# Designing a nanobody against a Sphingomonadaceae ANTAR domain-containing protein

Target sequence: MNPDDDDRSMRRRELLDSLKITRTIFARAGDVARATKLELGIQMLLDQRVSDRMLDLLAQSAAIAARDAAELVPAERH

Starting nanobody: EVQLVESGGGLVQPGGSLTLSCAASGSSIAFYIMAWYRQAPGKKRELVAEITSGGSTDYMDSVKGRFTISRDNAKNSVYLQMNSLRAEDTAVYYCAAGNLDGRGYAIYHWGQGTLVTVSS

Backbone model:
Amino acid sequence: MNPDDDDRSMRRRELLDSLKITRTIFARAGDVARATKLELGIQMLLDQRVSDRMLDLLAQSAAIAARDAAELVPAERH
Amino acid sequence: EVQLVESGGGLVQPGGSLTLSCAASGSSIAFYIMAWYRQAPGKKRELVAEITSGGSTDYMDSVKGRFTISRDNAKNSVYLQMNSLRAEDTAVYYCAAGNLDGRGYAIYHWGQGTLVTVSS
């Protein structure tokens, strides 16, 4: 097993899971536009091999989307 | 929104050369990651070559030394020079563009594809 291939596969799986969770949050909130953008990223990961640079771009996007989605879920601190 | 149109595909003998062109419209591609993908019959689409906005390139192993990706931002276009073509290079070739929108969300654009057939 090539360690680089295994690490890349784990990164891809983690990214895919994050995108699916975030897409679901936006879809439930009725934000079709953001959910659609996340669905496109999900399909790219499922349907084809992506470069490390495209994975970086998707990861940046996923982080932004996760922060946006967190604002839709109330914090229970007070 | 970016629209991408590929051209330059055709029938070529093994060992021959082709230049594929990808003309972009709707927006400048200057800050996009641009790529060529290919899909052979019955196979999944695979990355062939990629070029960053800064001009750095990457290639799949089987095309290194034979294919060259380039961009001309003034013409809003991307090219794939394919030399020493082999039967296994037969596929539909797609141009793709990736970037982040103003909110940081990934955006992706695909062309319709151009067919390259390498046959004796």

The site on this ANTAR domain-containing protein is mostly helical. Its nonpolar residues include Met44, Met54, Leu57 and Leu58. Arg34, Lys37 and Asp68 face the nanobody's CDR3 loop, Ser51 and Arg53 face CDR2, and Gln48 meets the framework. Numbering is sequential along each chain and follows no antibody scheme.

All structures and outcomes here are computed, and none is measured.

## 1. Asp58 to Glu and Tyr108 to Leu

Swapping the binder's Asp58 to Glu and Tyr108 to Leu gives a design that ranks far below the start. Asp58 has no stable partner, whereas Tyr108 rests on target Met44, Met54 and Leu58. The variant cannot be placed reliably. Leucine may cover too little of this nonpolar patch, but the pair does not separate the two effects.

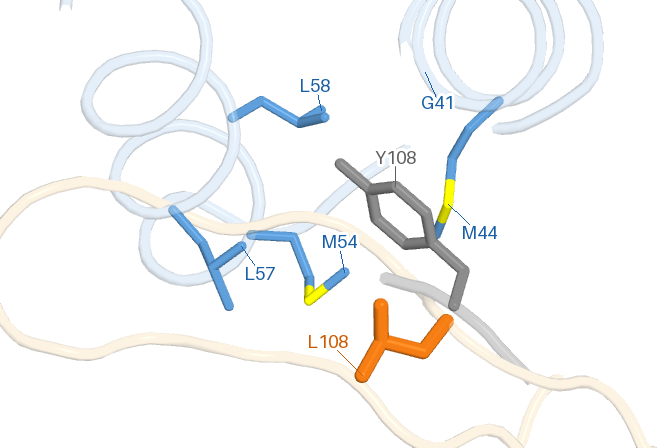
Tyr108 to Leu, overlaid on the earlier pose, with the old side chain gray, the new one orange, and target residues including Met44, Met54 and Leu58 blue. Only one of the repeated predictions is pictured each time, with dashes for its possible hydrogen bonds; the text goes by what most predictions agree on, which may be fewer bonds.

## 2. Arg103 to Met and Ala106 to Ser

Arg103 to Met with Ala106 to Ser is predicted to destabilize the complex severely, so the start remains the working design. Arg103 sits near the target's similarly charged Arg34, and the Ala106 backbone hydrogen-bonds to target Ser61. Removing repulsion would normally help, so the polar serine may be the liability, but there is no dependable pose to check.

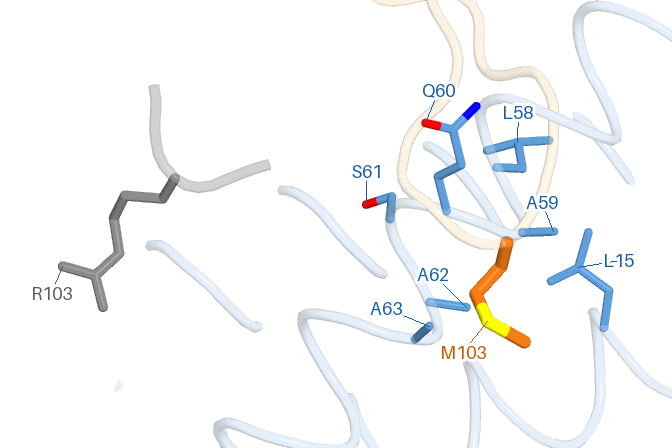
Arg103 to Met, overlaid on the earlier pose, with target Leu58, Gln60 and Ser61.

## 3. Ile33 to Phe and Tyr105 to Glu

With Ile33 to Phe and Tyr105 to Glu, the design ranks far lower and is dropped. Ile33 lies against target Arg53, Met54 and Leu57. Tyr105 nestles among target Arg34, Lys37, Leu38, Ile64 and Ala65 and hydrogen-bonds to Asp68. The variant's placement is uncertain, and either swap could be responsible.

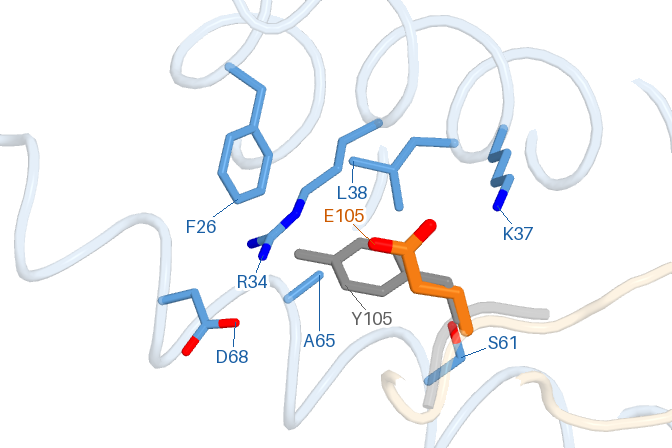
Tyr105 to Glu, with target Arg34, Lys37, Leu38 and Asp68.

## 4. Asn99 to Gly

Asn99 to Gly is computed to be favorable and enters the working design. This CDR3 position only grazes target Leu57, before and after. Elsewhere, binder Gly104 gains a backbone hydrogen bond to target Ser61, which suggests that glycine's flexibility lets the loop settle against the helix.

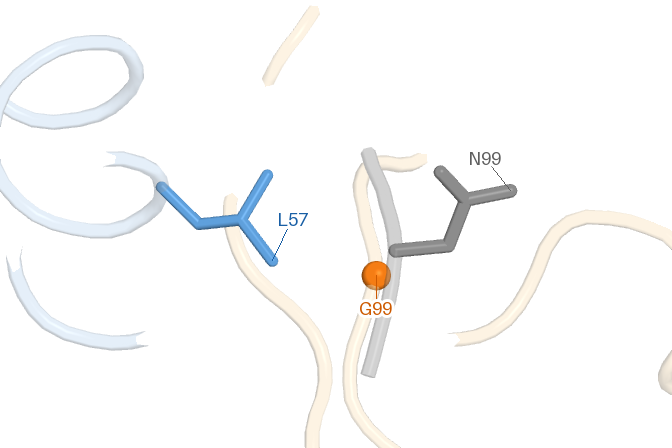
Asn99 to Gly, with target Leu57.

## 5. Thr52 to Ile and Gly104 to Tyr

Thr52 to Ile plus Gly104 to Tyr is expected to hurt badly, and neither is kept. Thr52 leans on target Arg53, and Gly104 makes the new backbone bond to Ser61. No trustworthy pose emerges. A tyrosine may crowd the loop, though the isoleucine could also contribute.

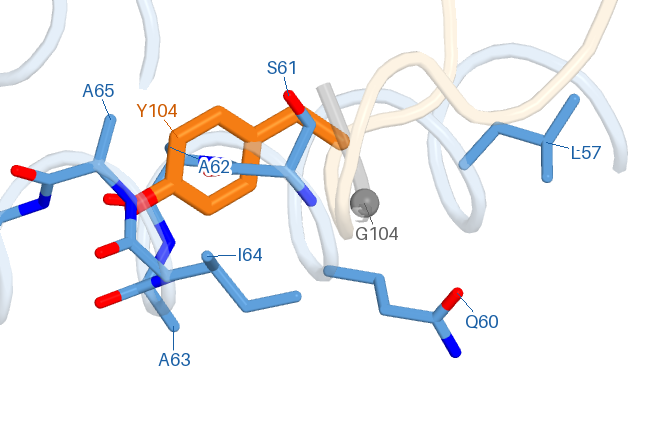
Gly104 to Tyr, overlaid on the earlier pose, with target Gln60, Ser61 and Ile64.

## 6. Glu50 to Asn

On its own, Glu50 to Asn ranks far below the working design. There, this CDR2 glutamate hydrogen-bonds to target Ser51 and lies along Arg53, forming a salt bridge with it. Asparagine is shorter and neutral, so the loss of charge pairing is a likely cause, although the variant's own contacts are unresolved.

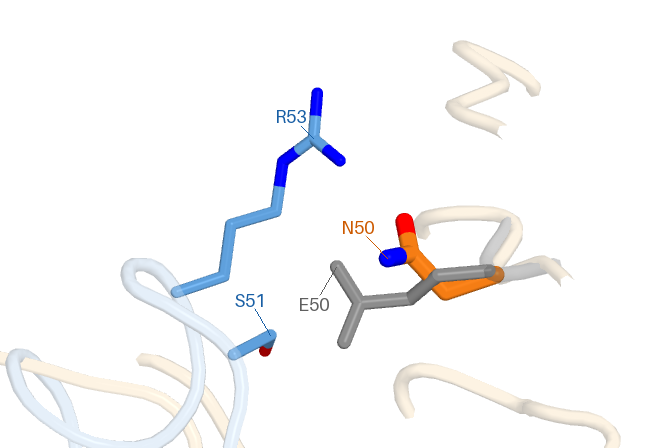
Glu50 to Asn, overlaid on the earlier pose, with target Ser51 and Arg53.

## 7. Tyr108 to Leu

Tyr108 to Leu, now alone, is computed to be strongly unfavorable. The working design's tyrosine covers target Met44 and Met54, while the leucine variant has no convincing placement. This swap could by itself account for design 1, and it suggests that the methionines prefer a broad aromatic face.

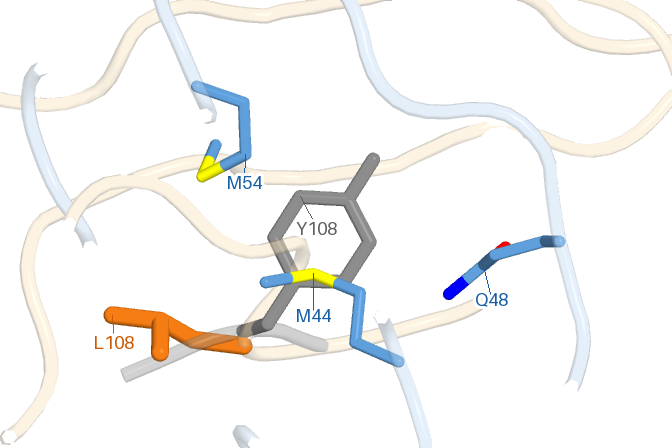
Tyr108 to Leu, overlaid on the earlier pose, with target Met44, Gln48 and Met54.

## 8. Glu50 to Asp and Leu100 to Ile

After Glu50 to Asp and Leu100 to Ile, the modelled interface deteriorates, and the pair is set aside. Asp50 keeps the hydrogen bond to target Ser51 and the salt bridge to Arg53, but no longer lies along the arginine. Ile100 retains leucine's contact with target Leu57 and loses Gln60. The lost packing apparently outweighs gains elsewhere, including a hydrogen bond from binder Ser56 to Arg53.

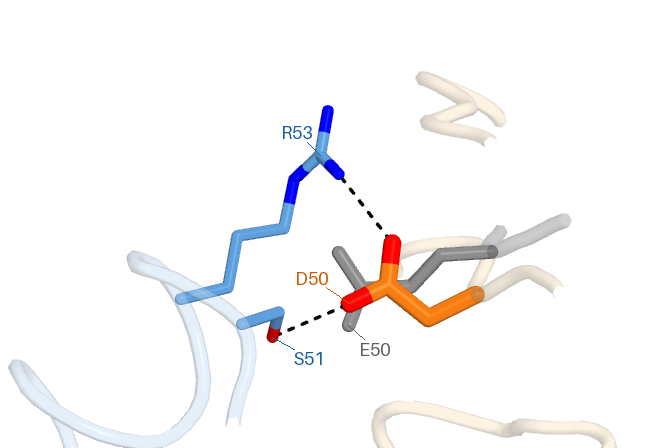
Glu50 to Asp, with target Ser51 and Arg53.

## 9. Tyr105 to Lys

Tyr105 to Lys is predicted to destabilize the complex greatly. The tyrosine contacts target Arg34, Lys37, Leu38 and Ala65 and hydrogen-bonds to Asp68. Lysine gives up the ring and would bring positive charge near Arg34 and Lys37, which may be why no reliable pose is found.

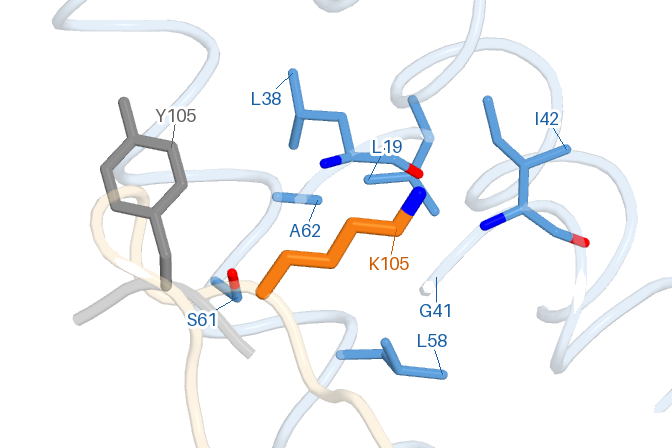
Tyr105 to Lys, overlaid on the earlier pose, with target Leu38, Leu58 and Ser61.

## 10. Arg103 to Asp and Tyr108 to Phe

Arg103 to Asp together with Tyr108 to Phe ranks far higher, and both join the working design. Asp103 replaces the like-charge approach to target Arg34 with a salt bridge to Lys37. Phe108 keeps a ring on target Met44 and Met54 and restores contact with Leu58.

Nearby, binder Tyr105 gains a hydrogen bond to Arg34 and binder Ala106 settles onto Leu57 and Leu58, while Gly104 loses its bond to Ser61. An acid suits a basic patch, and a ring without a hydroxyl suits a nonpolar one, so either swap or both may supply the gain.

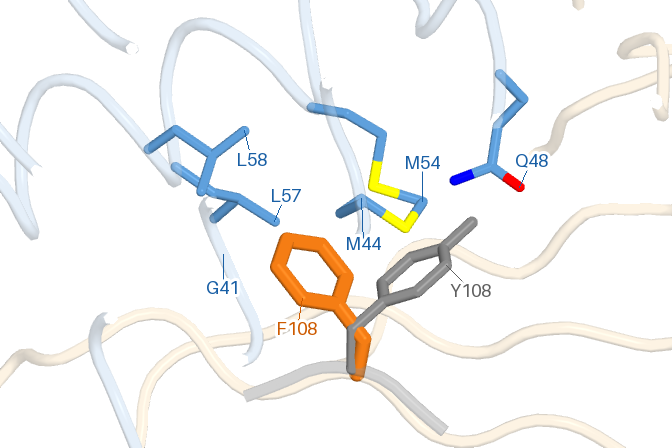
Tyr108 to Phe, with target Met44, Met54 and Leu58.

## 11. Ile33 to Leu and Asp101 to Glu

Ile33 to Leu and Asp101 to Glu are together expected to hurt considerably and are discarded. Leu33 still meets target Arg53 and Met54 but loses Leu57, and Glu101 preserves the salt bridge with target Lys37. Such modest contact changes do not explain the size of the drop.

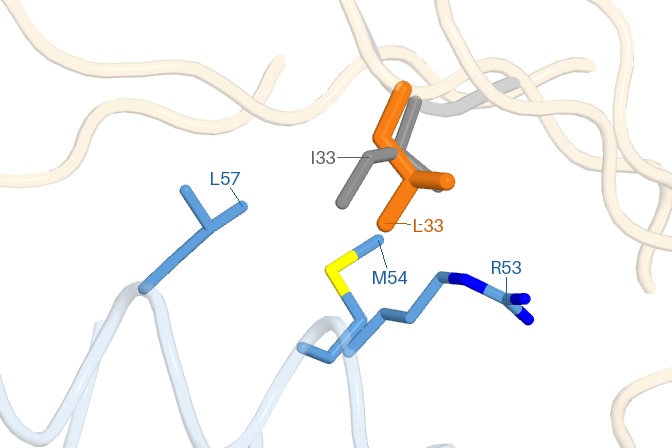
Ile33 to Leu, with target Arg53, Met54 and Leu57.

## 12. Thr52 to Ser and Gly54 to Asp

With Thr52 to Ser and Gly54 to Asp in CDR2, the modelled interface improves, and both are carried forward. Ser52 rests on target Arg53 as threonine does, and binder position 54 has no lasting contact either way. Some contacts disappear, including the bond from Tyr105 to target Arg34. The contacts leave the gain unexplained, though longer-range attraction between the new aspartate and Arg53 is possible.

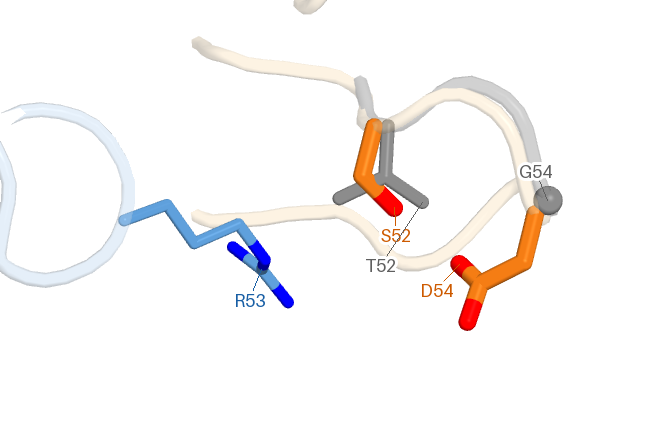
Thr52 to Ser and Gly54 to Asp, with target Arg53.

## 13. Ser52 to Thr and Ala106 to Val

The design carrying Ser52 to Thr and Ala106 to Val ranks lower. Position 52 stays against target Arg53. Val106 keeps the backbone bond to target Ser61 and reaches Leu58, but binder Phe108 loses Leu58, and framework contacts with target Gln48 and Leu46 lapse. Valine may be competing with the ring for space.

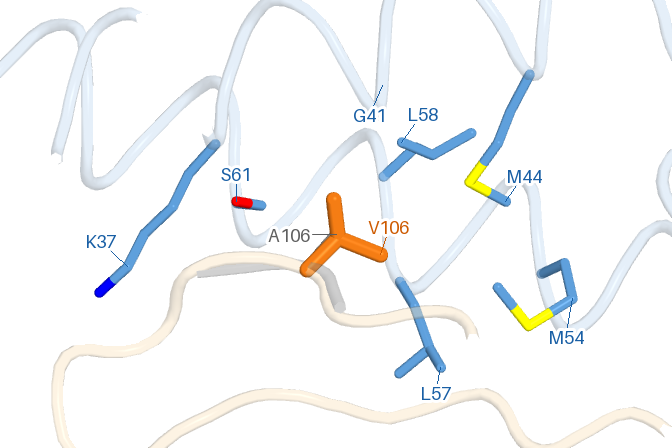
Ala106 to Val, with target Leu57, Leu58 and Ser61.

## 14. Gly98 to Pro and Asp103 to Asn

Gly98 to Pro with Asp103 to Asn is computed to be highly unfavorable. Proline presses on target Met54, which glycine merely brushes. Asp103 by now only skims target Lys37 and Ile64, and Asn103 keeps just the touch on Ile64. Framework contacts with target Leu46, Gln48 and Ser51 are lost. A stiffer loop, the missing charge or both may be responsible.

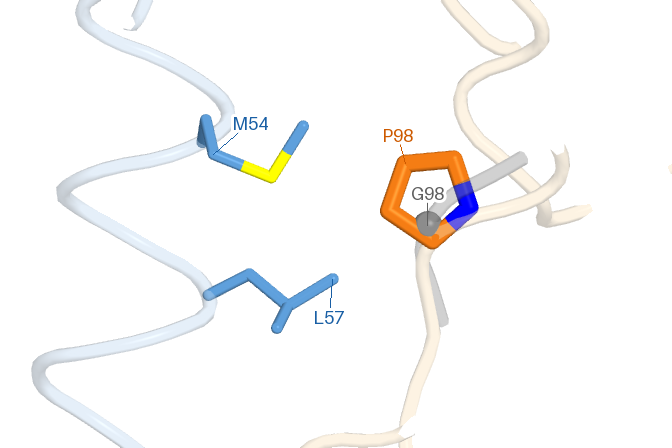
Gly98 to Pro, with target Met54 and Leu57.

## 15. Leu100 to Asp

Leu100 to Asp ranks about level, and the working design keeps leucine. Packing against target Leu57 and Gln60 gives way to a hydrogen bond with Gln60. Binder Gly104 also bonds to Gln60 through its backbone, and binder Asp58 pairs with target Arg53. The polar gains seem to offset the losses.

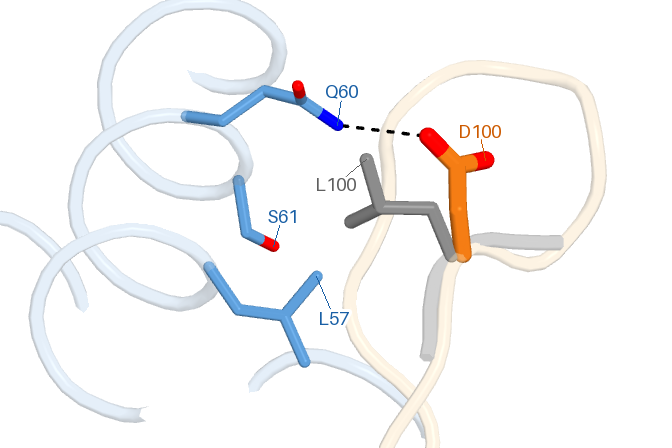
Leu100 to Asp, with target Leu57, Gln60 and Ser61.

## 16. Ile33 to Phe and Ala106 to Val

Ile33 to Phe plus Ala106 to Val makes the modelled interface deteriorate sharply. Phe33 adds target Met54 to the existing Arg53 contact, and Val106 adds Leu57 and Leu58. Yet binder Phe108 again loses Leu58, and the same framework contacts lapse as in design 13. The extra bulk may disturb the fit of its neighbors.

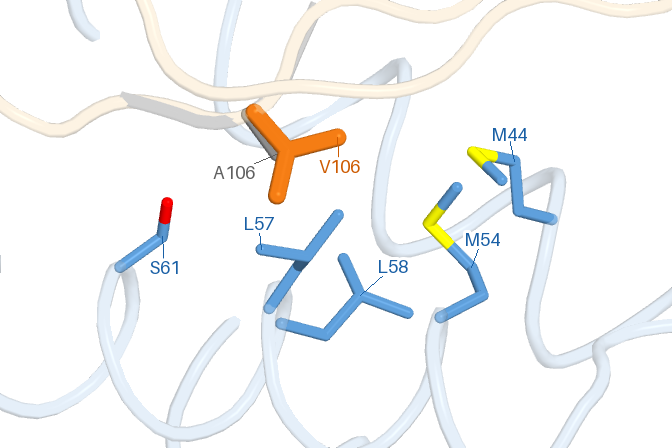
Ala106 to Val, with target Met54, Leu57 and Leu58.

## 17. Tyr105 to Glu

Tyr105 to Glu by itself is predicted to destabilize the complex substantially. Glutamate forms salt bridges with target Arg34 and Lys37, but gives up the tyrosine's contacts with Leu38, Ile64 and Ala65 and its hydrogen bond to Asp68. Since lysine also fares poorly here, the ring and its hydroxyl appear to matter more than either charge.

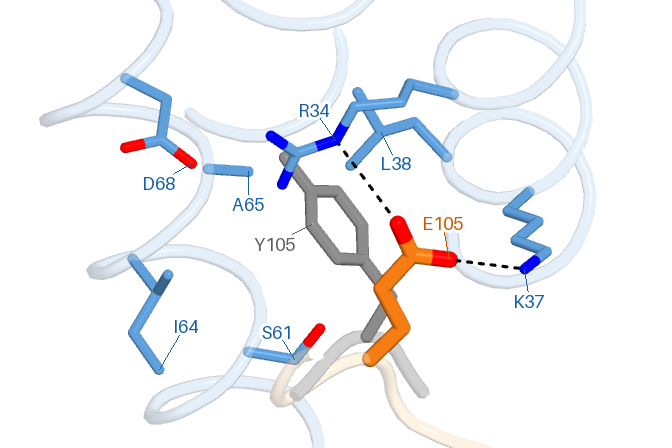
Tyr105 to Glu, with target Arg34, Lys37, Ile64 and Asp68.

## 18. Ser56 to Arg and Ile107 to Leu

Ser56 to Arg with Ile107 to Leu is computed to be roughly neutral and is not adopted. Either residue at 56 makes only glancing contact with target Arg53, and neither at 107 has a consistent partner. Their marginal role at the interface probably explains the tolerance.

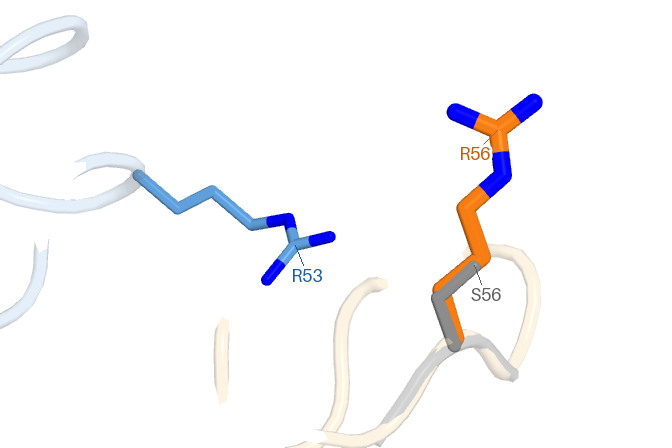
Ser56 to Arg, with target Arg53.

## 19. Ser56 to Gly and Ala106 to Val

Combining Ser56 to Gly and Ala106 to Val is expected to hurt, so the working design stands. Position 56 remains at the fringe of target Arg53. Val106 again takes up target Leu58 as Phe108 loses it, and binder Trp110 leaves target Met44. The recurring pattern implicates valine, although that swap is never tested alone.

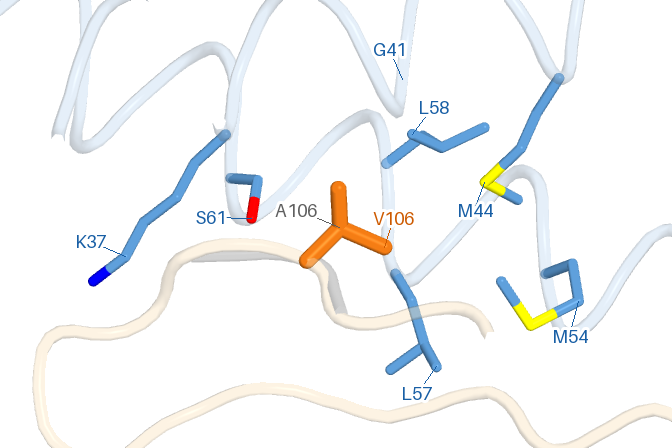
Ala106 to Val, with target Met44, Leu58 and Ser61.

## The best design and what the target wants

Design 12 is the best overall, ranking far above the start with a confidently predicted interface. It carries Thr52 to Ser, Gly54 to Asp, Asn99 to Gly, Arg103 to Asp and Tyr108 to Phe.

Final nanobody: EVQLVESGGGLVQPGGSLTLSCAASGSSIAFYIMAWYRQAPGKKRELVAEISSDGSTDYMDSVKGRFTISRDNAKNSVYLQMNSLRAEDTAVYYCAAGGLDGDGYAIFHWGQGTLVTVSS

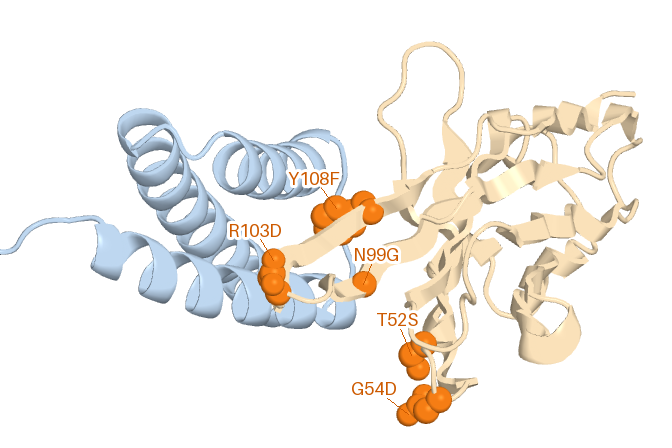
The final complex, with the target pale blue, the binder pale orange, and side chains that differ from the start as orange spheres.

The predictions favor two aromatic anchors in CDR3. Tyr105 lies among target Arg34, Lys37, Leu38, Ile64 and Ala65 and hydrogen-bonds to Asp68, while Phe108 covers target Leu40, Gly41, Met44, Met54 and Leu58. Between them, a small Ala106 bonds to target Ser61 through its backbone. Framework residues Tyr37, Lys44, Leu47 and Trp110 extend the interface over the target stretch from Met44 to Ser51.

They also favor acids facing the target's basic residues: Glu50 near Ser51 and Arg53, and Asp101 and Asp103 near Lys37. Glycine is preferred to asparagine at binder position 99, the only gain traced to a single swap. Positions 56, 100 and 107 tolerate some change.

The clearest things to avoid in the binder are a charged residue in place of Tyr105, leucine in place of the ring at 108, and asparagine in place of Glu50. On the weaker evidence of paired swaps, the predictions also favor keeping Ile33 and leaving Gly98, Gly104 and Ala106 small.